Design review of a nanobody against Cellulomonas FtsQ/DivIB

The target was the cell division protein FtsQ/DivIB from Cellulomonas, and the sequence used may represent a single domain of it.

Target sequence: EGVQVGRADAPPDGLPAVDVPVGDERTLTAVLRVLEQLPPDLLGQVQSVAARTQDTVTMQLRDGPQVDWGSADETPLKVAVLGALRAAPEAAGASVLDVSAPRMPITR

The binder was a nanobody (VHH) with this starting sequence: QVQLVESGGGLVQAGGSLRLSCVVSGSDLSGFMMGWYRQAPGKQRELVAAILRTGRKLYVDSVKGRFTISKDNAKKTVYLQMNSLKPEDTADYFCNLRRRDDGPQDVWGQGTQVTVSS

In silico complex, binder last:
Amino acid sequence: EGVQVGRADAPPDGLPAVDVPVGDERTLTAVLRVLEQLPPDLLGQVQSVAARTQDTVTMQLRDGPQVDWGSADETPLKVAVLGALRAAPEAAGASVLDVSAPRMPITR
Amino acid sequence: QVQLVESGGGLVQAGGSLRLSCVVSGSDLSGFMMGWYRQAPGKQRELVAAILRTGRKLYVDSVKGRFTISKDNAKKTVYLQMNSLKPEDTADYFCNLRRRDDGPQDVWGQGTQVTVSS
Repeated sequence: EGVQVGRADAPPDGLPAVDVPVGDERTLTAVLRVLEQLPPDLLGQVQSVAARTQDTVTMQLRDGPQVDWGSADETPLKVAVLGALRAAPEAAGASVLDVSAPRMPITR
Repeated sequence: QVQLVESGGGLVQAGGSLRLSCVVSGSDLSGFMMGWYRQAPGKQRELVAAILRTGRKLYVDSVKGRFTISKDNAKKTVYLQMNSLKPEDTADYFCNLRRRDDGPQDVWGQGTQVTVSS
């Protein structure tokens, strides 16, 4: 059970697409560490995860903003900050939520 | 010592199906991330599908909806069901067992060849 998600005409199964440079084991490891720590509800909203390096993980949320995650470090805090940003009316129109420095998040 | 033995590869026509098996000896499956990778001639090895330690599954975009990863803890076996096969799926397929967060030492099998003809 691992169907493509992110289409409006089908319910998602909660499994994101992953885009990491072929052969880059350090970057793949960072992405996997992030995905293992996401709560099920958040993981279900992730359409795709990409990373060019182990420090530049990004996520595209289904029908939502891009999230700049950075590294796998402090992922539980980043989850909490993301939740707060998504609940904040001030951030509702942002196309990018940057939680890579979770104590100083940025919306754009 | 932990060993992984893949089987189930072969030659199949486009649109066909195969089921790969990976039998693990020397350990049970608990506490590990299990994955299938593939390597086509002249290319680097790439992730195909994984079962995270939490039981959650993930797939690369090119195989979503066609491939299914699963495991049987009692048989110490990881499976990859491959449906709607395409010639671009032709590759050696490798099973991988990855330790939690403390080991750079992944365990790899020797691989099983899948060839999809048109």

The site on the target combined a helical surface, including Glu25, Leu28, Thr29, Leu32, Arg33, Leu35, Glu36 and Leu43, with a stretch of loop and strand from Leu15 to Val18. Numbering is sequential along each chain and follows no antibody scheme. All structures and binding outcomes here were computational predictions, and none was measured. Each mutant was made from, and compared with, the best nanobody so far, called the template.

1. L58F, in CDR2, made the nanobody less likely to bind, by the model. Neither the starting design nor the mutant could be placed reliably on the target, so no contact explained why the larger, aromatic side chain fared worse than leucine.

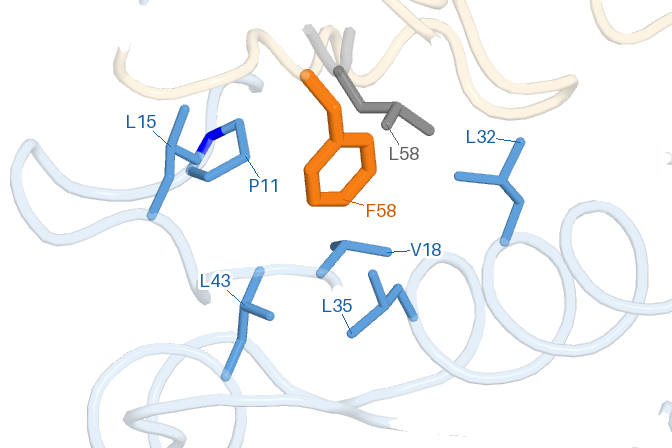
L58F is shown with target Leu15, Val18, Leu32 and Leu35, with the old side chain in gray, the new one in orange and target residues in blue. Dashes in these pictures mark polar contacts in a single prediction; the text follows the consensus of the predictions, so the two can differ.

2. K57L left the predicted likelihood of binding about the same, and the starting design remained the template. This CDR2 change replaced a positive charge with a hydrophobic side chain, but the binding geometry was uncertain both before and after.

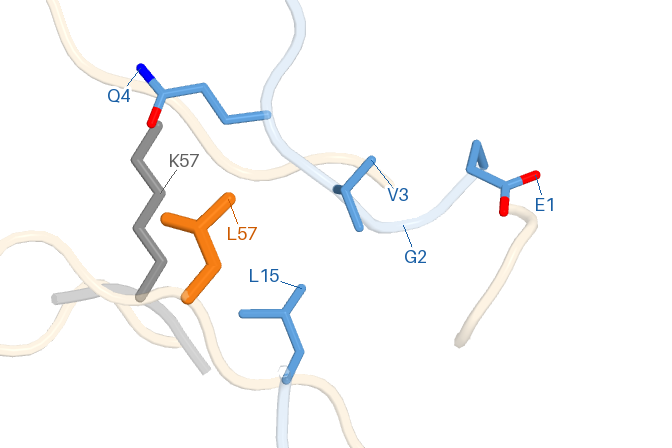
K57L is shown with target Glu1, Val3, Gln4 and Leu15.

3. L52P+T54N was less likely to bind, according to the model. There was again no dependable pose to interpret. Proline restricts the backbone and might have distorted CDR2, but its effect could not be separated from that of the asparagine.

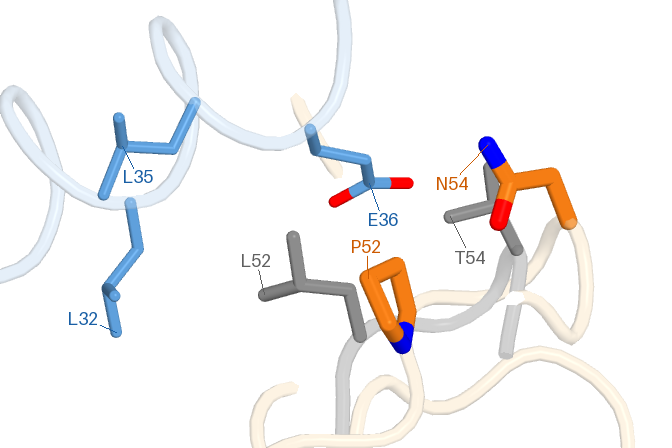
L52P+T54N is shown with target Leu32, Leu35 and Glu36.

4. With R53Y, the model judged binding less likely. CDR2 gave up a flexible, positively charged side chain for a neutral aromatic one. As neither version settled into a trustworthy pose, the loss could not be traced to a contact.

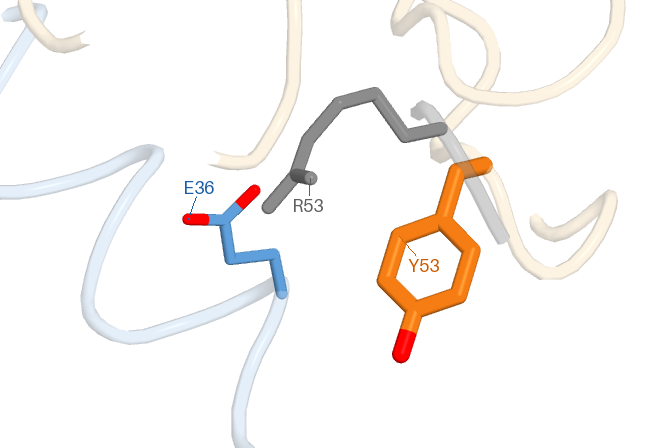
R53Y is shown with target Glu36.

5. R100F, in CDR3, made binding more likely by the model, and the mutant became the template. A well-defined pose emerged, with binder Phe100 lying against Thr29, Leu32, Arg33 and Glu36 of the target helix. A neutral, hydrophobic side chain probably suited this spot because it could cover the leucine and the carbon stems of its neighbors without bringing another positive charge near target Arg33.

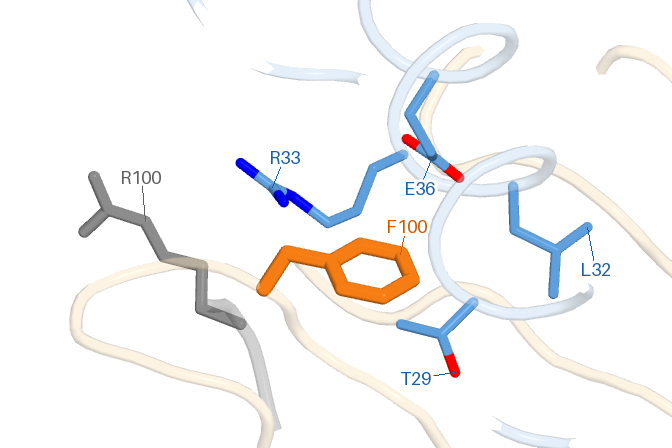
R100F is shown with target Thr29, Leu32, Arg33 and Glu36.

6. R56F raised the modelled likelihood of binding and was carried forward. Both side chains at this CDR2 position rested on target Leu43, for which phenylalanine was plausibly the better, nonpolar partner. The pose also shifted: binder Gln44 left target Val22, binder Arg98 left target Leu32, and binder Arg45 lost its salt bridge to target Glu25. The gain came despite these losses and may not have been purely local.

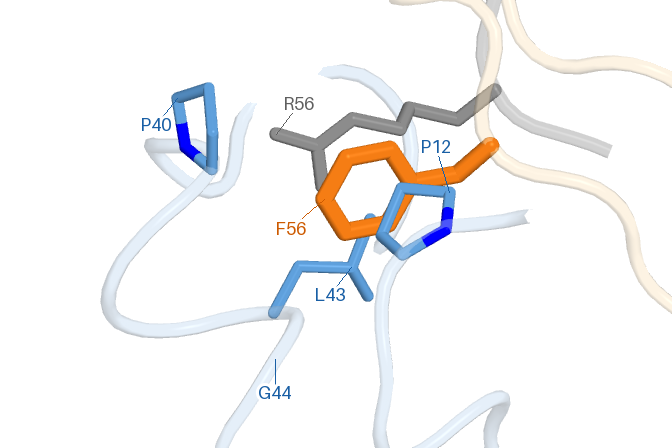
R56F is shown with target Pro12, Pro40, Leu43 and Gly44.

7. G31N+M33I, in CDR1, was more likely to bind in the model and became the template. Binder position 31 had no stable contact in either form. Binder Met33 had touched target Leu32 and Glu36, whereas Ile33 touched only the glutamate. Elsewhere, binder Tyr59 gained a main-chain hydrogen bond with target Pro16, while binder Leu58 lost contact with that proline and binder Phe100 with target Glu36. The nanobody may have seated better against the target backbone, but neither change could be credited alone.

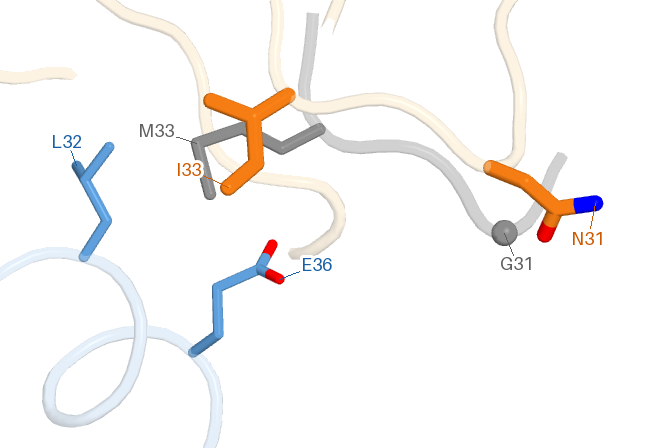
G31N+M33I is shown with target Leu32 and Glu36.

8. I33V+L52Y was far less likely to bind, by the model. In the template, binder Ile33 met target Glu36, and binder Leu52 lay against target Leu35 and Glu36. The mutant had no reliable pose. Tyrosine may have been too bulky beside the helix, or valine too short to reach it, and the pair left both possibilities open.

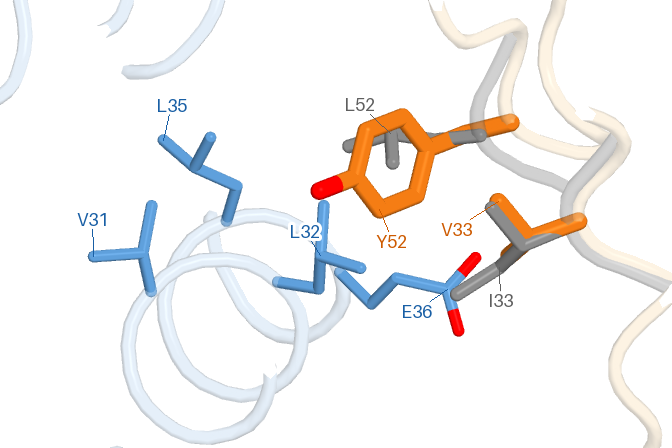
I33V+L52Y is laid onto the template's pose, with target Val31, Leu32, Leu35 and Glu36.

9. I33K sharply lowered the predicted likelihood of binding. Binder Ile33 had rested against target Glu36, yet a positive charge here left the model without a convincing pose. The position probably served close nonpolar packing, where burying a lysine would be costly. Lying next to a glutamate does not guarantee the geometry for a salt bridge.

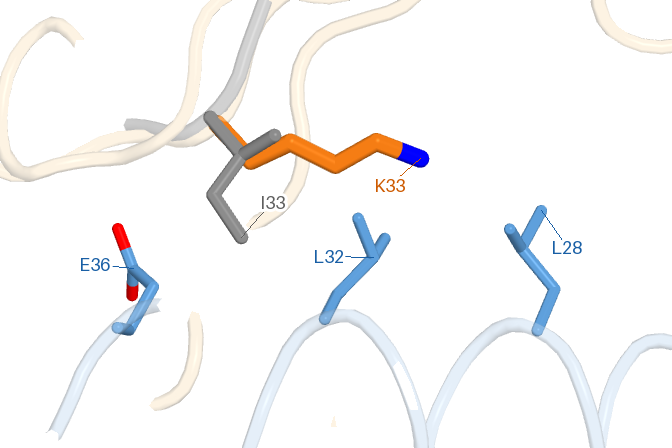
I33K is laid onto the template's pose, with target Leu28, Leu32 and Glu36.

10. Y59I, in CDR2, came out of the model as less likely to bind. Like the tyrosine, Ile59 touched target Leu15 and made main-chain hydrogen bonds with target Pro16 and Val18. Target Leu15 gained contact with binder Lys57 and lost it with binder Lys64. These small differences did not clearly explain the result, although the broad tyrosine ring may have covered the leucine better.

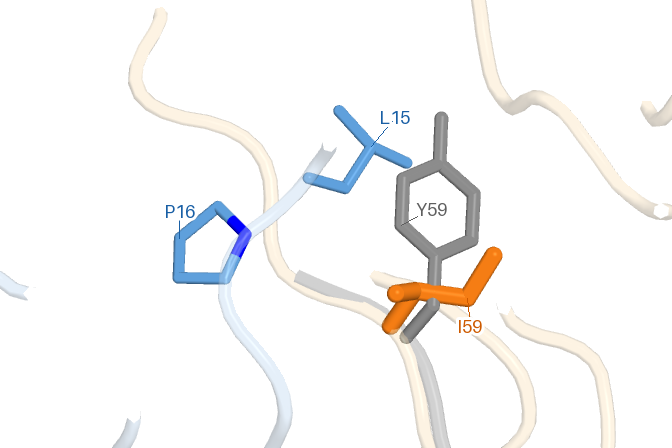
Y59I is shown with target Leu15 and Pro16.

11. For L52V+L58F, the model found binding far less likely. Binder Leu52 had contacted target Leu35 and Glu36, and binder Leu58 had spanned target Val18 and Leu35, but the mutant could not be placed with confidence. Shortening one leucine and enlarging the other may have spoiled the fit around target Leu35. L58F had also been unfavorable alone in mutant 1, while the valine's share remained unknown.

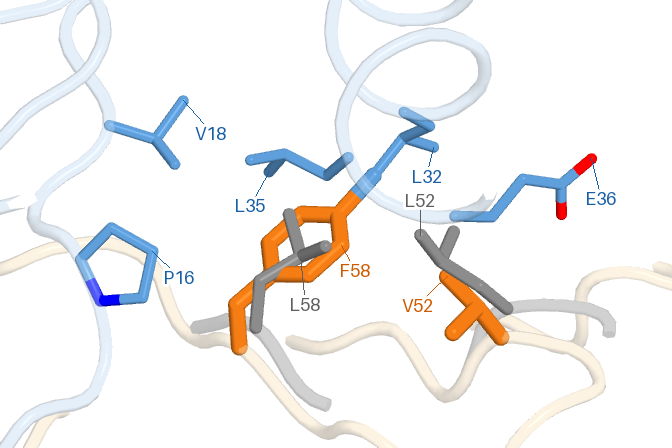
L52V+L58F is shown with target Pro16, Val18, Leu32, Leu35 and Glu36.

12. R53I+K57Y made the nanobody much less likely to bind, by the model. Binder Ile53 kept the arginine's packing and backbone hydrogen bond with target Glu36 but lost the salt bridge. Binder Lys57 had only grazed target Pro16, whereas Tyr57 leaned on target Leu15. The pose moved, bringing binder Phe56 to target Pro40 and binder Leu58 to target Pro16. That proline lost its contact with binder Phe56 and its hydrogen bond with binder Tyr59, and binder Lys64 left target Leu15. Either the missing charge pair or the displacement could have caused the drop.

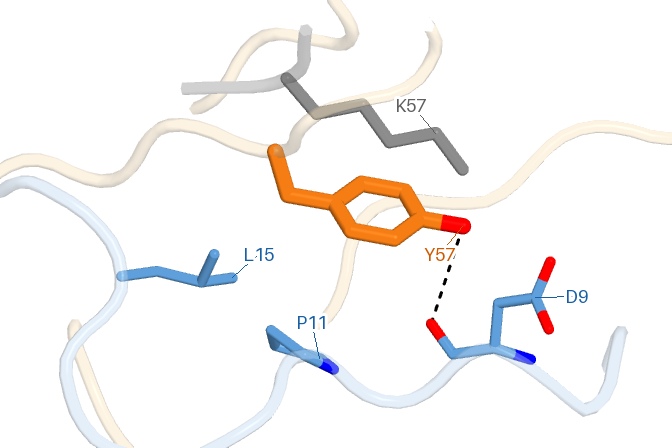
K57Y is shown with target Asp9, Pro11 and Leu15.

13. I33R+F56I brought a large fall in the computed likelihood of binding. Binder Ile33 had touched target Glu36, and binder Phe56 had lain against target Pro16 and Leu43, but no dependable pose survived. The result echoed I33K and was consistent with a long, charged side chain fitting poorly at binder position 33. Removing the aromatic ring may also have contributed.

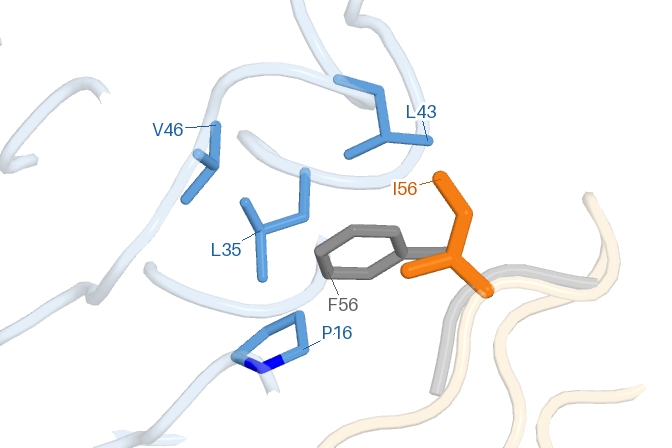
F56I is laid onto the template's pose, with target Pro16, Leu35, Leu43 and Val46.

14. R53K was about as likely to bind as the template, by the model, and was not adopted. Lysine preserved the packing and salt bridge with target Glu36 but lost the backbone hydrogen bond. Together with the poorer mutants carrying tyrosine or isoleucine here, this suggested that positive charge mattered more than that hydrogen bond.

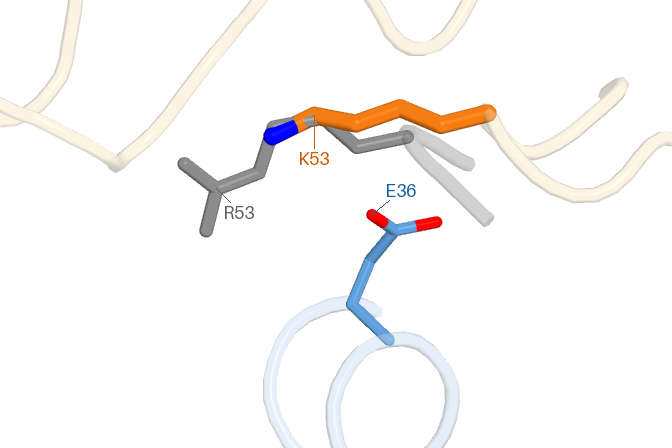
R53K is shown with target Glu36.

15. F100L+Q105V, in CDR3, was predicted to be more likely to bind, and both changes entered the template. Binder Leu100 gave up the phenylalanine's contact with target Thr29, stayed against target Leu32 and Arg33, and added a backbone hydrogen bond to that arginine. Binder Asp101 also gained a salt bridge with it. Neither Gln105 nor Val105 of the binder made lasting contact. The smaller leucine may have let the loop settle closer to the helix, though an indirect effect of the valine could not be excluded.

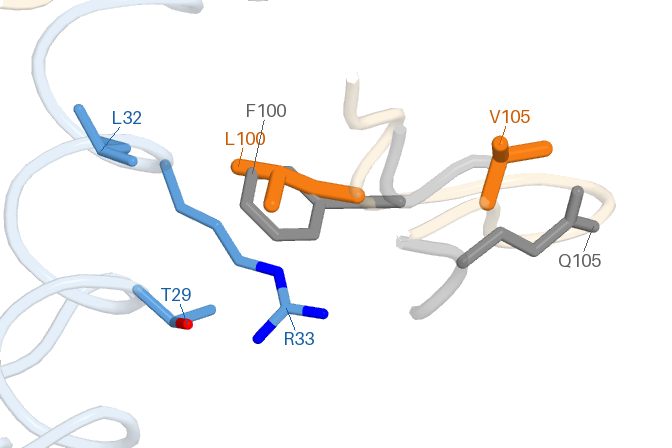
F100L+Q105V is shown with target Thr29, Leu32 and Arg33.

16. L100K reduced the modelled likelihood of binding. The leucine's packing and backbone hydrogen bond gave way to glancing contacts with target Thr29, Arg33 and Glu36. Binder Arg98 gained a hydrogen bond to target Thr29 and contact with target Leu32, which evidently did not compensate. Like the original arginine, lysine seemed poorly suited to a hydrophobic patch beside a positive target residue.

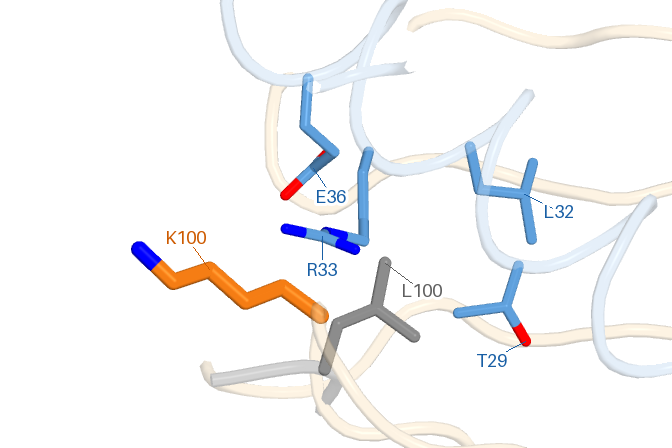
L100K is shown with target Thr29, Leu32, Arg33 and Glu36.

17. P104E, in CDR3, made little difference to the predicted likelihood of binding, so the template kept its proline. Binder Pro104 had no stable contact, while Glu104 formed a salt bridge with target Arg33, and binder Leu100 picked up target Thr29. However, binder Asp101 lost its own bridge to the same arginine, so one acidic partner apparently just replaced another.

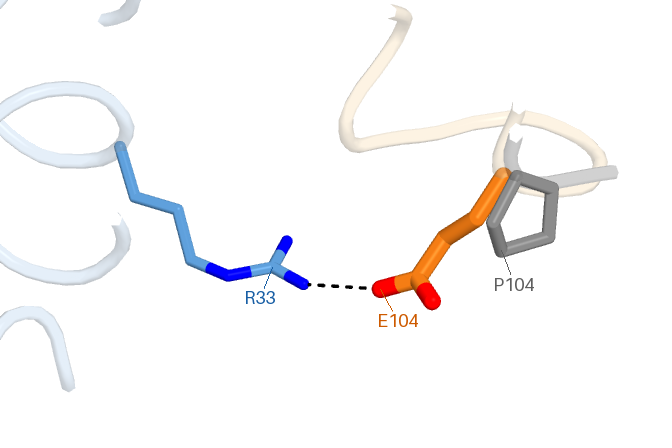
P104E is shown with target Arg33.

18. With L100F+P104E, binding was less likely, by the model. Binder Phe100 lay against target Thr29, Leu32 and Arg33 but lacked the leucine's backbone hydrogen bond. Binder Glu104, like the proline, made no steady contact, and binder Asp101 lost its salt bridge to target Arg33. Because P104E alone had been roughly neutral, the comparison pointed to phenylalanine as the liability, perhaps because its bulk hindered the loop's polar contacts.

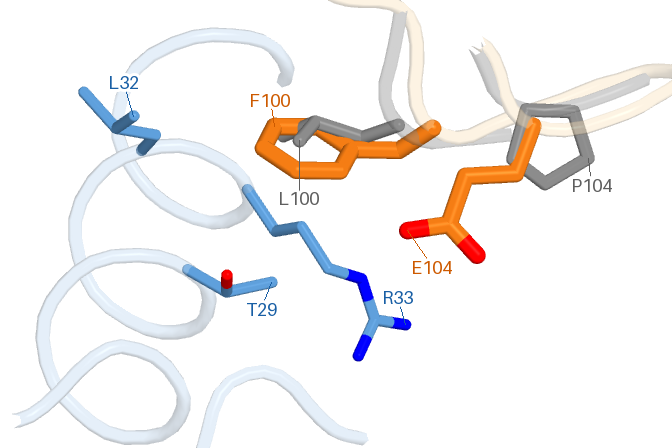
L100F+P104E is shown with target Thr29, Leu32 and Arg33.

19. K57E left the nanobody about equally likely to bind in the model and was not kept. Binder Lys57 had brushed target Pro16, and Glu57 only skimmed target Leu15 and Pro16. Binder Arg53 lost its backbone hydrogen bond to target Glu36 at no evident cost. Tolerance of a charge reversal, like that of leucine in mutant 2, suggested a peripheral position.

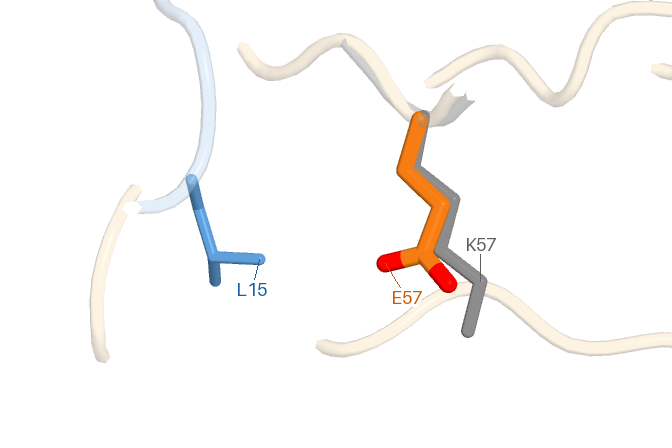
K57E is shown with target Leu15.

The best design overall was mutant 15, which carried G31N+M33I+R56F+R100L+Q105V relative to the start. By the model, it was far more likely to bind than the starting nanobody, and its interface was predicted with confidence.

Final sequence: QVQLVESGGGLVQAGGSLRLSCVVSGSDLSNFIMGWYRQAPGKQRELVAAILRTGFKLYVDSVKGRFTISKDNAKKTVYLQMNSLKPEDTADYFCNLRRLDDGPVDVWGQGTQVTVSS

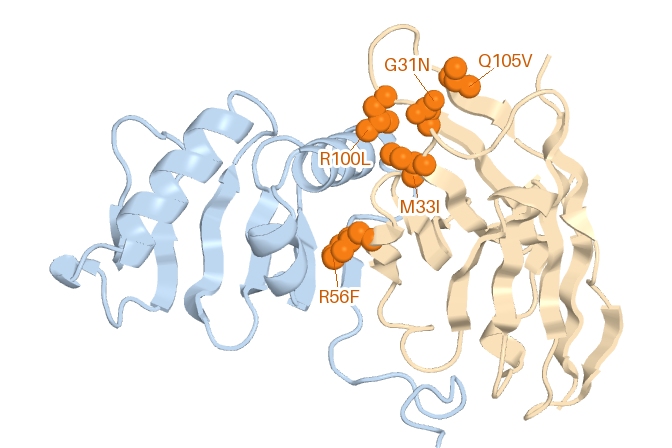
The whole final complex is shown with the target in pale blue, the binder in pale orange and the side chains that differ from the start as orange spheres.

Along the target helix, the predictions favored moderately sized hydrophobic side chains bordered by complementary charges. Binder Ile33 covered target Leu32 and Glu36, binder Leu52 met target Leu35 and Glu36, and binder Leu100 lay on target Leu32 and Arg33. Either arginine or lysine at binder position 53 paired with target Glu36. Binder Asp101 paired with target Arg33 and binder Arg98 with target Glu25, although neither binder position was varied.

Beside the helix, the predictions favored phenylalanine at binder position 56, which in the final design reached target Pro16, Leu35, Leu43 and Val46. They also favored keeping binder Leu58 against target Val18 and Leu35, and binder Tyr59 on target Leu15, with its main chain bonded to target Pro16 and Val18. Framework contacts, including binder Tyr37 and Leu47 on target Leu28, completed the interface but went untested.

The predictions argued against positive charge at binder positions 33 and 100, phenylalanine in place of leucine at 58 or 100, isoleucine at 59, and removal of the charge at 53. Every mutant that replaced binder Leu52 also fared worse, though each carried a second change. Binder positions 57 and 104 accepted a change of charge, but with no predicted benefit.